# Fitting a Nanobody to the Helix and Strands of a HicB Antitoxin

The surface covered by this binder consisted of a helix, the strands beside it and their adjoining loops, with acidic side chains scattered around a nonpolar patch. It belonged to a type II toxin-antitoxin system HicB family antitoxin from Nocardiopsis, and the binder was a 124-residue nanobody. All structures and binding outcomes described here were computed rather than measured.

Target sequence: MPPSETLRLTARIWPEEDGFVIQCVENGVTTEGDTYEEALKNIQEAVELYYEDEDVDFDLIHPEAAVVPFAIRLSA

Starting nanobody: QVQLVESGGGLVQAGDSLRLACAASGITKKIYQMGWFRQAPGKEREYIARINYSGDNTYYADSVKGRYTISRDNAKNTAYLQMNSLKPEDTANYYCAANTPGDYVRFGETPGYWGQGTQVTVSS

Backbone model:
């Protein structure tokens, strides 16, 4: 039996009042942690459980994609 | 549809212990987080404990830290709350709550699934 495939995914993480919220970009799975490190561990667990019951949509997975911040000016 | 059923509540004296259980049934998906809330008469609901799927990440409110221990048995889809050194202030209706990975909300605020509650009364 070959080993399980590793699926490379992207999370975005932001602080909230008393911790962090973290979301997997490719599937929308969201969780939290009291620390940055807890949030990272928690999203991995949550997404792994998610895919035990859900099919992977490979059309949404782009491992070579760049994440690039950019700025706009808002009209007043 | 997921159903959560609490058990183990009752009347005890201060200093006693109780163990609550929350059995999840009707499940076609994995339960990610499980936890406990309590509500005393005339008080707001208090978020008191949570455990992740693997059991290695837990939360306890300061009011119960050191006296309560949360655990789970994933083969039975059951969470447990061991309550030691009970005080009259612990008297409340205790609710189990849970979510799935696909339906996350911040657990301490609005968990996705709730039990009906089990009453714990601690007399002095």
């Amino acid at each position: 039996m070959p080993p399980s495939e590793t699926l490379r995914l992207t999370a975005r993480i932001w602080p909230e009042e008393d911790g962090f919220v973290i979301q997997c970009v490719e599937n929308g799975v969201t969780t939290e942690g009291d620390t940055y490190e807890e949030a990272l561990k928690n999203i991995q667990e949550a997404v792994e459980l998610y895919y035990e019951d859900e099919d992977v949509d490979f059309d949404l997975i782009h491992p070579e994609a760049a994440v690039v911040p950019f700025a706009i000016r808002l009209s007043a | 549809q997921v159903q959560l059923v609490e058990s183990g509540g009752g009347l005890v004296q201060a200093g006693d212990s109780l163990r609550l259980a929350c059995a999840a049934s009707g499940i076609t998906k994995k339960i990610y987080q499980m936890g406990w809330f309590r509500q005393a008469p005339g008080k707001e609901r208090e978020y008191i404990a949570r455990i992740n799927y693997s059991g290695d990440n837990t939360y306890y409110a300061d009011s119960v830290k050191g006296r309560y221990t949360i655990s789970r048995d994933n083969a039975k889809n059951t969470a447990y709350l061991q309550m030691n050194s009970l005080k009259p202030e612990d008297t409340a209706n205790y609710y189990c709550a849970a979510n799935t990975p696909g339906d996350y909300v911040r657990f301490g605020e609005t968990p996705g699934y709730w039990g009906q509650g089990t009453q714990v009364t601690v007399s002095s």

Residues are numbered sequentially along each chain, not by an antibody convention.

Of the nanobody's three binding loops, CDR1 placed K29 and K30 against target E52, D53 and E54, and set Y32 between target T31 and the helix. In CDR2, R50 paired with target E32, N52 and S54 hydrogen-bonded to target E45, and Y53 rested on target L49. CDR3 brought P101 to target L49 and Y50, Y104 to target T30 and T31, and R106 to target E16 and E32. Each variant was made from the baseline, the best design up to that point.

## The strands and their bordering loops

Against the starting design, D56->H + F107->R was predicted to bind better. Binder F107 had only grazed target E32, whereas arginine lay against it and formed salt bridges with E32 and D34. Binder position 56 gave up a faint contact with target K41. The new charge pairing was the likelier source of the gain, although neither replacement was tested alone. Both entered the baseline.

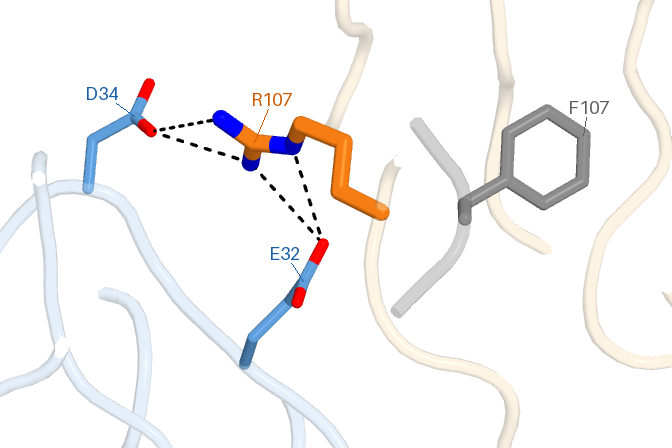
Binder F107->R beside target E32 and D34, with the old side chain gray, the new one orange and target residues blue. The close-ups each come from a single predicted structure, whose polar contacts are dashed; only those that persist from model to model count as bonds in the text.

Should the binder carry Y59->K + V105->R, the prediction ran, its affinity would fall sharply. Neither original residue had touched the target steadily, and the variant could not be placed reliably, so contacts did not explain the loss. The baseline was kept.

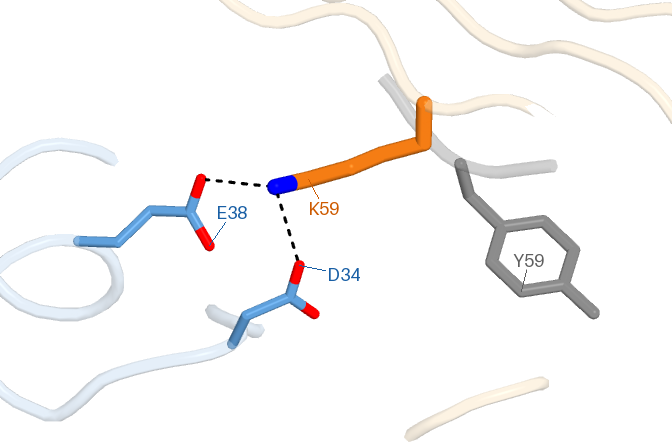
Binder Y59->K, with target D34 and E38.

The predicted effect of G102->I + Y104->S + R106->F on binding, judged against the baseline, was a reduction. Isoleucine reached target G28 and V29, but serine lost the tyrosine's packing on target T30 and T31 and its hydrogen bond to E32. Phenylalanine exchanged a salt bridge with target E16 for a backbone hydrogen bond to E32. The lost ring and charge may have outweighed the gains, which included hydrogen bonds elsewhere to target N42.

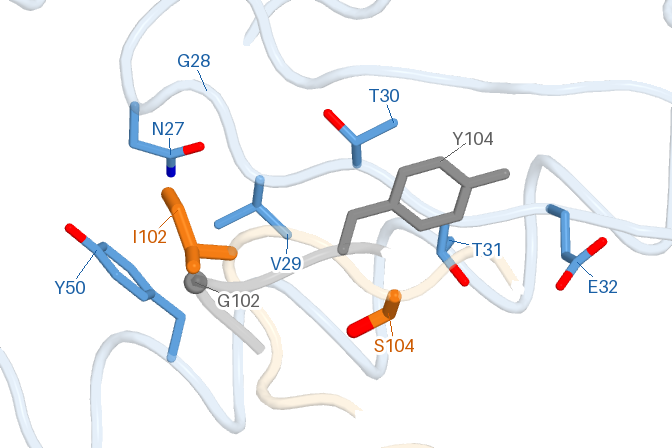
Binder Y104->S + G102->I, with target N27 through E32 and Y50.

G102->I + R106->F weakened modelled binding relative to the baseline. No dependable pose emerged. Since binder Y104 was intact here, its removal was not needed for a decline; losing the positive charge of binder R106 beside target E16 was a plausible cause common to both variants.

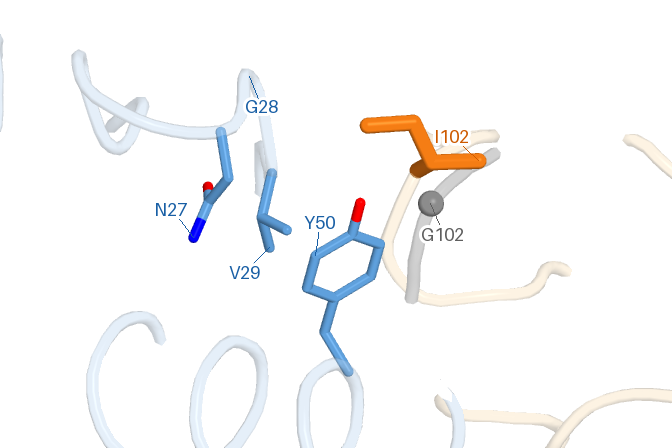
Binder G102->I, with target N27, G28, V29 and Y50.

Consider T28->V + G102->L. Relative to the baseline, computed affinity was lowered. Leucine packed against target G28, V29 and Y50, where glycine had scarcely reached Y50, and valine dropped a marginal contact with target D53. With packing mostly increased, the contacts offered no clear explanation.

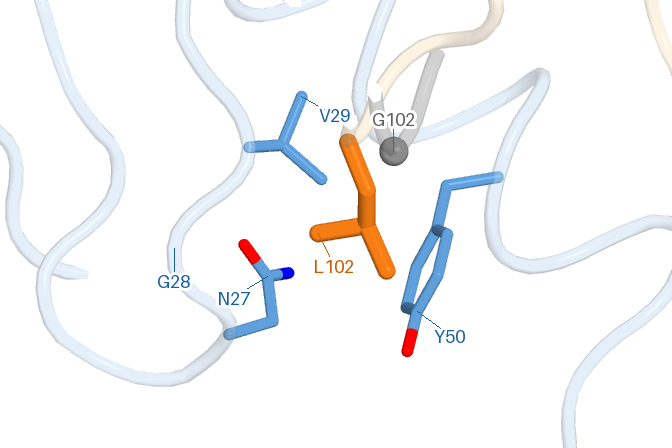
Binder G102->L, with target N27, G28, V29 and Y50.

Compared with the baseline, K29->Q + R107->K was predicted to bind worse. Glutamine still lay against target D53 but reduced the salt bridge with E54 to a hydrogen bond. Lysine kept the bridge to target D34 and lost that to E32, perhaps because its amine spans neighboring carboxylates less readily than arginine's broad guanidinium group. Either change could have been responsible.

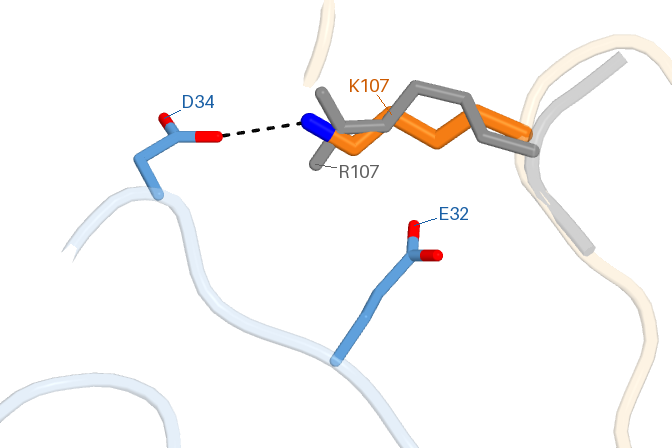
Binder R107->K, with target E32 and D34.

## Where the helix meets the strands

Were the binder to carry Y32->R + P101->L, its affinity was expected to fall steeply. Binder Y32 had hydrogen-bonded to target T31 and nestled against T31, E45, A46 and L49, while binder P101 covered target L49 and Y50. The variant's position was uncertain, but a flexible, charged arginine and a larger leucine may have fitted poorly where the rings had been.

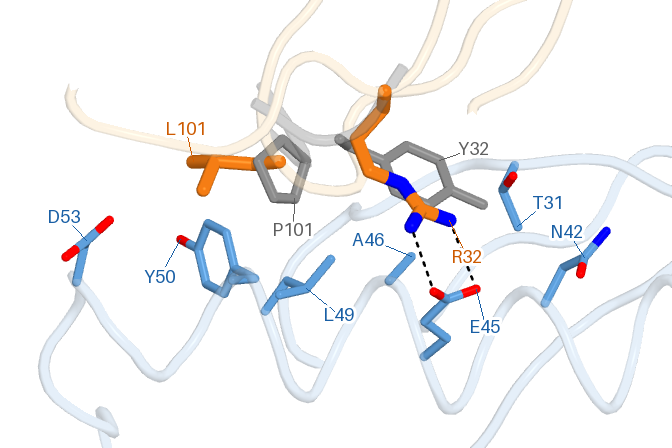
Binder Y32->R + P101->L, with target T31, E45, A46, L49 and Y50.

The effect of Y32->A + N52->S on computed binding was a large reduction from the baseline. With no trustworthy structure, the cause could only be inferred: alanine would vacate the space filled by the ring, and serine might fall short of target E45, to which asparagine had hydrogen-bonded.

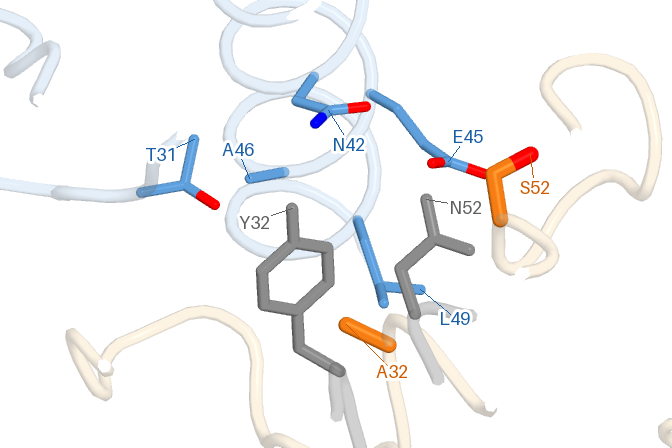
Binder Y32->A + N52->S, with target T31, N42, E45, A46 and L49.

Y32->E + N52->T + Y104->S greatly weakened predicted binding. This variant also lacked a reliable pose. It removed the aromatic rings that had lain against target T31, altered a hydrogen-bonding partner of target E45 and introduced a negative charge where E45 could repel it. The baseline stood.

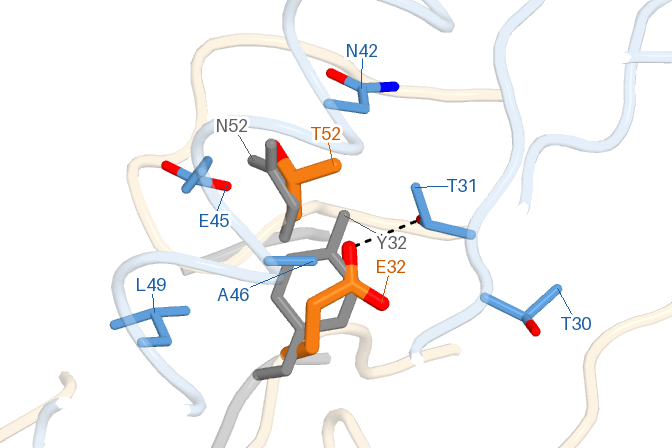
Binder Y32->E + N52->T, with target T30, T31, N42, E45, A46 and L49.

## The strand face and the adjoining helix

Consider Q33->V + G102->I + V105->R. Relative to the baseline, predicted affinity was raised greatly, and all three replacements were carried forward. Binder V105 had made no steady contact, but arginine formed a salt bridge with target E16 and lay across V21 and T30. Isoleucine supplied nonpolar packing against target V29 and Y50 that glycine could not, while binder position 33 lost a slight touch on target T31. Nearby, binder R106 gained a salt bridge with target E17 and packing on V21 and E32, and binder Y104 left target T30.

Both G102->I and V105->R had appeared in losing variants. Their earlier partners, R106->F and Y59->K, therefore became more suspect, though the gain may have required this particular combination.

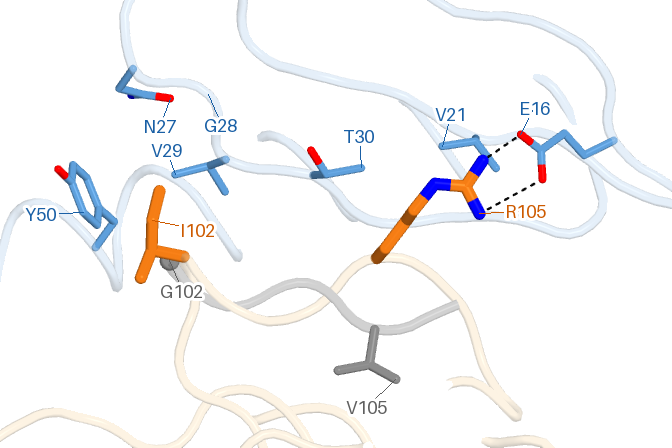
Binder V105->R + G102->I, with target E16, V21, V29, T30 and Y50.

Against the new baseline, S54->N + I102->Q + Y104->L was predicted to bind far worse. Its contacts could not be assigned with confidence. The replacements might have disturbed the serine's hydrogen bonding to target E45, set a polar amide against target V29 and Y50, or cost too much by removing the tyrosine hydroxyl that met target E32.

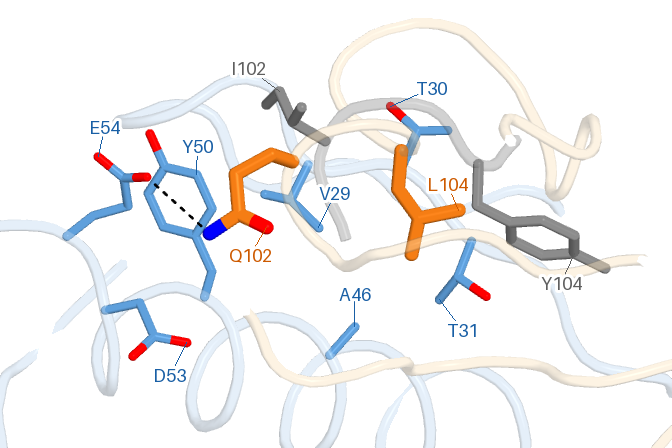
Binder I102->Q + Y104->L, with target V29, T30, T31 and Y50.

Should the binder carry N52->W + Y53->V, its affinity was expected to drop markedly. Asparagine had hydrogen-bonded to target E45, whereas tryptophan merely brushed target E32. Valine retained packing on target L49 and added E45, so the bulky tryptophan seemed the likelier problem. In CDR1, binder K29 lost its packing on target D53 and binder K30 its salt bridge there, suggesting a wider shift.

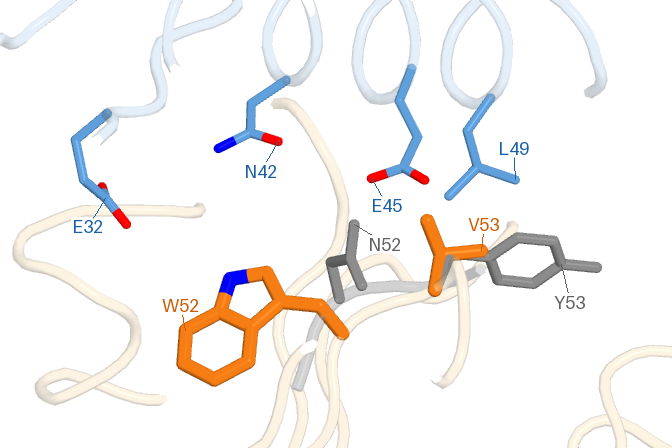
Binder Y53->V + N52->W, with target E32, N42, E45 and L49.

The modelled effect of K29->Q + Y104->P, judged against the baseline, was a severe reduction in binding. No convincing pose was found. Glutamine removed the charge that had paired with target E54, and proline could not reproduce the tyrosine's contacts with target T31 and E32. Proline may also have distorted the CDR3 backbone.

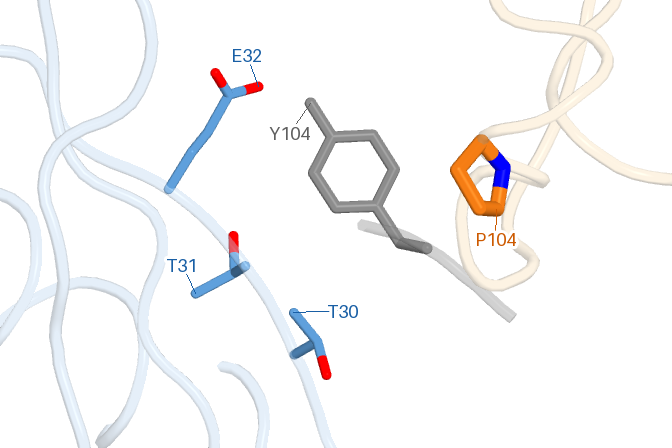
Binder Y104->P laid onto the earlier design's pose, with target T30, T31 and E32.

S54->R + R106->K substantially weakened predicted binding. Binder R106 had engaged the target's E16 backbone along with E17, V21 and E32, but lysine held none of these steadily, suggesting that charge alone was insufficient. Binder R54 gained a salt bridge with target E48 and kept the backbone hydrogen bond to E45, while losing the one made by serine's hydroxyl. The bridge from binder R50 to target E32 also disappeared.

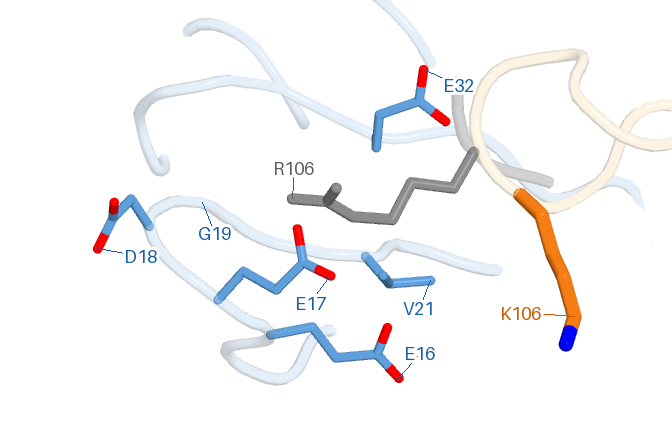
Binder R106->K, with target E16 through G19, V21 and E32.

Consider R50->M + I102->P + R106->A. Computed affinity fell far below that of the baseline, and the binder's placement was unresolved. Neither methionine nor alanine could replace the arginines' salt bridges around target E17 and E32, and proline may have spoiled the fit against target V29 and Y50.

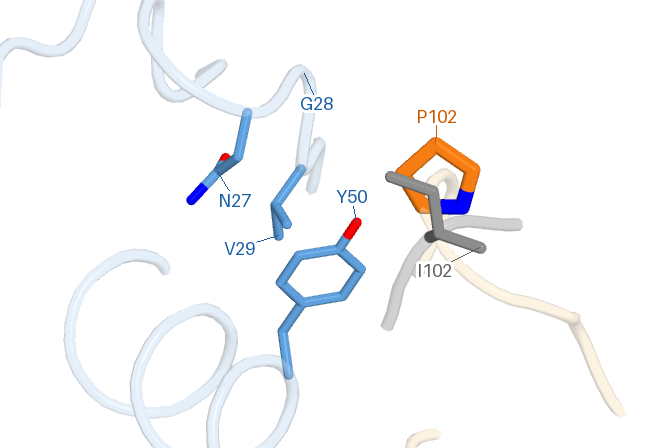
Binder I102->P, with target N27, G28, V29 and Y50.

## Along the helix and its flanking loops

Set against the baseline, K29->N + R107->N was predicted to bind much worse. Binder K29 had paired with target E54, and binder R107 with target D18, E32 and D34. Although the variant gave no reliable structure, short, neutral asparagines presumably loosened the hold on both acidic regions.

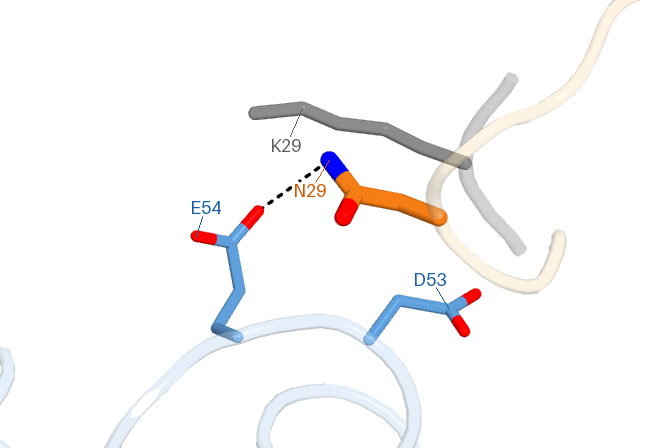
Binder K29->N, with target D53 and E54.

Were the binder to carry H56->Y + N57->S, its affinity was expected to rise. Histidine had lacked a steady partner, whereas tyrosine packed against target E38 and K41, whose long side chains offer a ring some nonpolar surface. Serine preserved the asparagine's hydrogen bond to target E38 and added one to N42. Binder N52 also reached target N42, while binder Y32 ceased packing on target E45. A closer fit to the helix probably explained the gain, and both replacements joined the baseline.

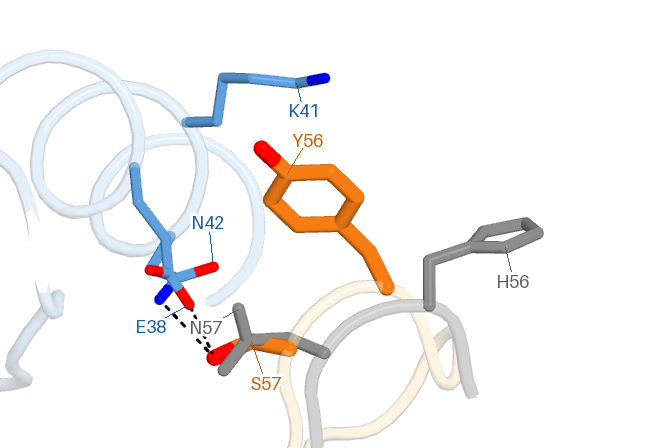
Binder N57->S + H56->Y, with target E38, K41 and N42.

The predicted effect of Y32->F + S54->D on binding, judged against that baseline, was a large reduction. The pose was uncertain. Phenylalanine lacked the hydroxyl for hydrogen bonding to target T31, and aspartate put a negative charge where serine had bonded to target E45. Either might have caused the loss, and neither was retained.

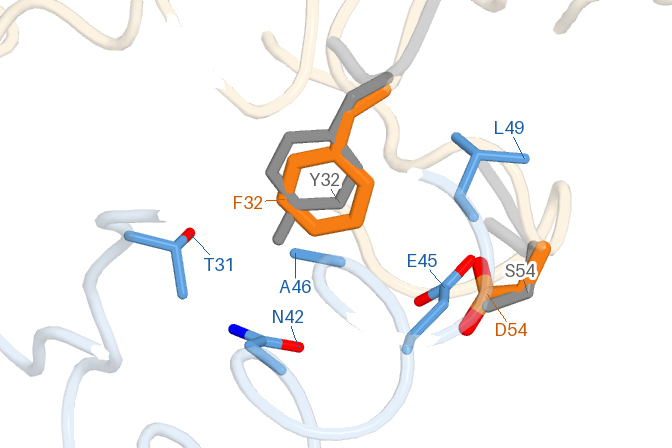
Binder Y32->F + S54->D, with target T31, N42, E45, A46 and L49.

## The whole interface

The best design carried Q33->V + D56->Y + N57->S + G102->I + V105->R + F107->R. It was predicted to bind far better than the starting nanobody, and its interface was modelled with confidence.

Final nanobody: QVQLVESGGGLVQAGDSLRLACAASGITKKIYVMGWFRQAPGKEREYIARINYSGYSTYYADSVKGRYTISRDNAKNTAYLQMNSLKPEDTANYYCAANTPIDYRRRGETPGYWGQGTQVTVSS

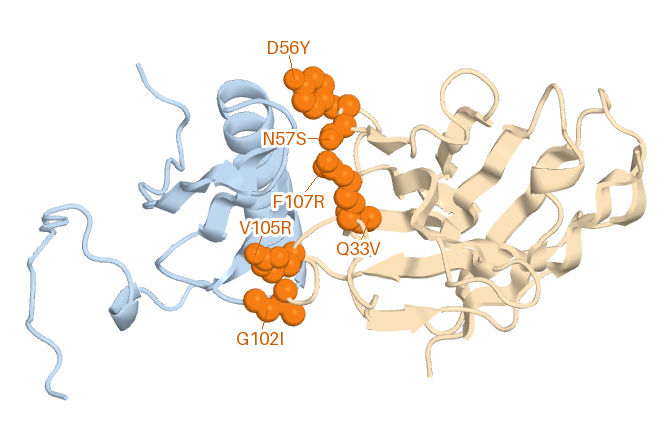
The final complex, with the target pale blue, the binder pale orange and side chains that differ from the start as orange spheres.

The predictions favored positive side chains positioned to meet particular carboxylates. Binder arginines at 50, 105, 106 and 107 served target E16, E17, E32 and D34, while binder lysines at 29 and 30 served target E52, D53 and E54. Between these regions, the favored design used tyrosines at 32, 53 and 104, proline at 101 and isoleucine at 102 to cover target V29, T31, A46, L49 and Y50. Along the helix, it used small hydrogen-bonding residues at 52, 54 and 57 for target E38, N42 and E45, with an aromatic ring at binder position 56.

The predictions disfavored variants that replaced binder Y32 or Y104, neutralized binder K29, exchanged binder R106 or R107 even for lysine, or put bulk at binder 52 or 54 or an acid at 54. Because replacements always came in groups, these preferences were best supported as a whole: a closely packed center, short polar side chains along the helix, and long basic ones reaching the acidic edges.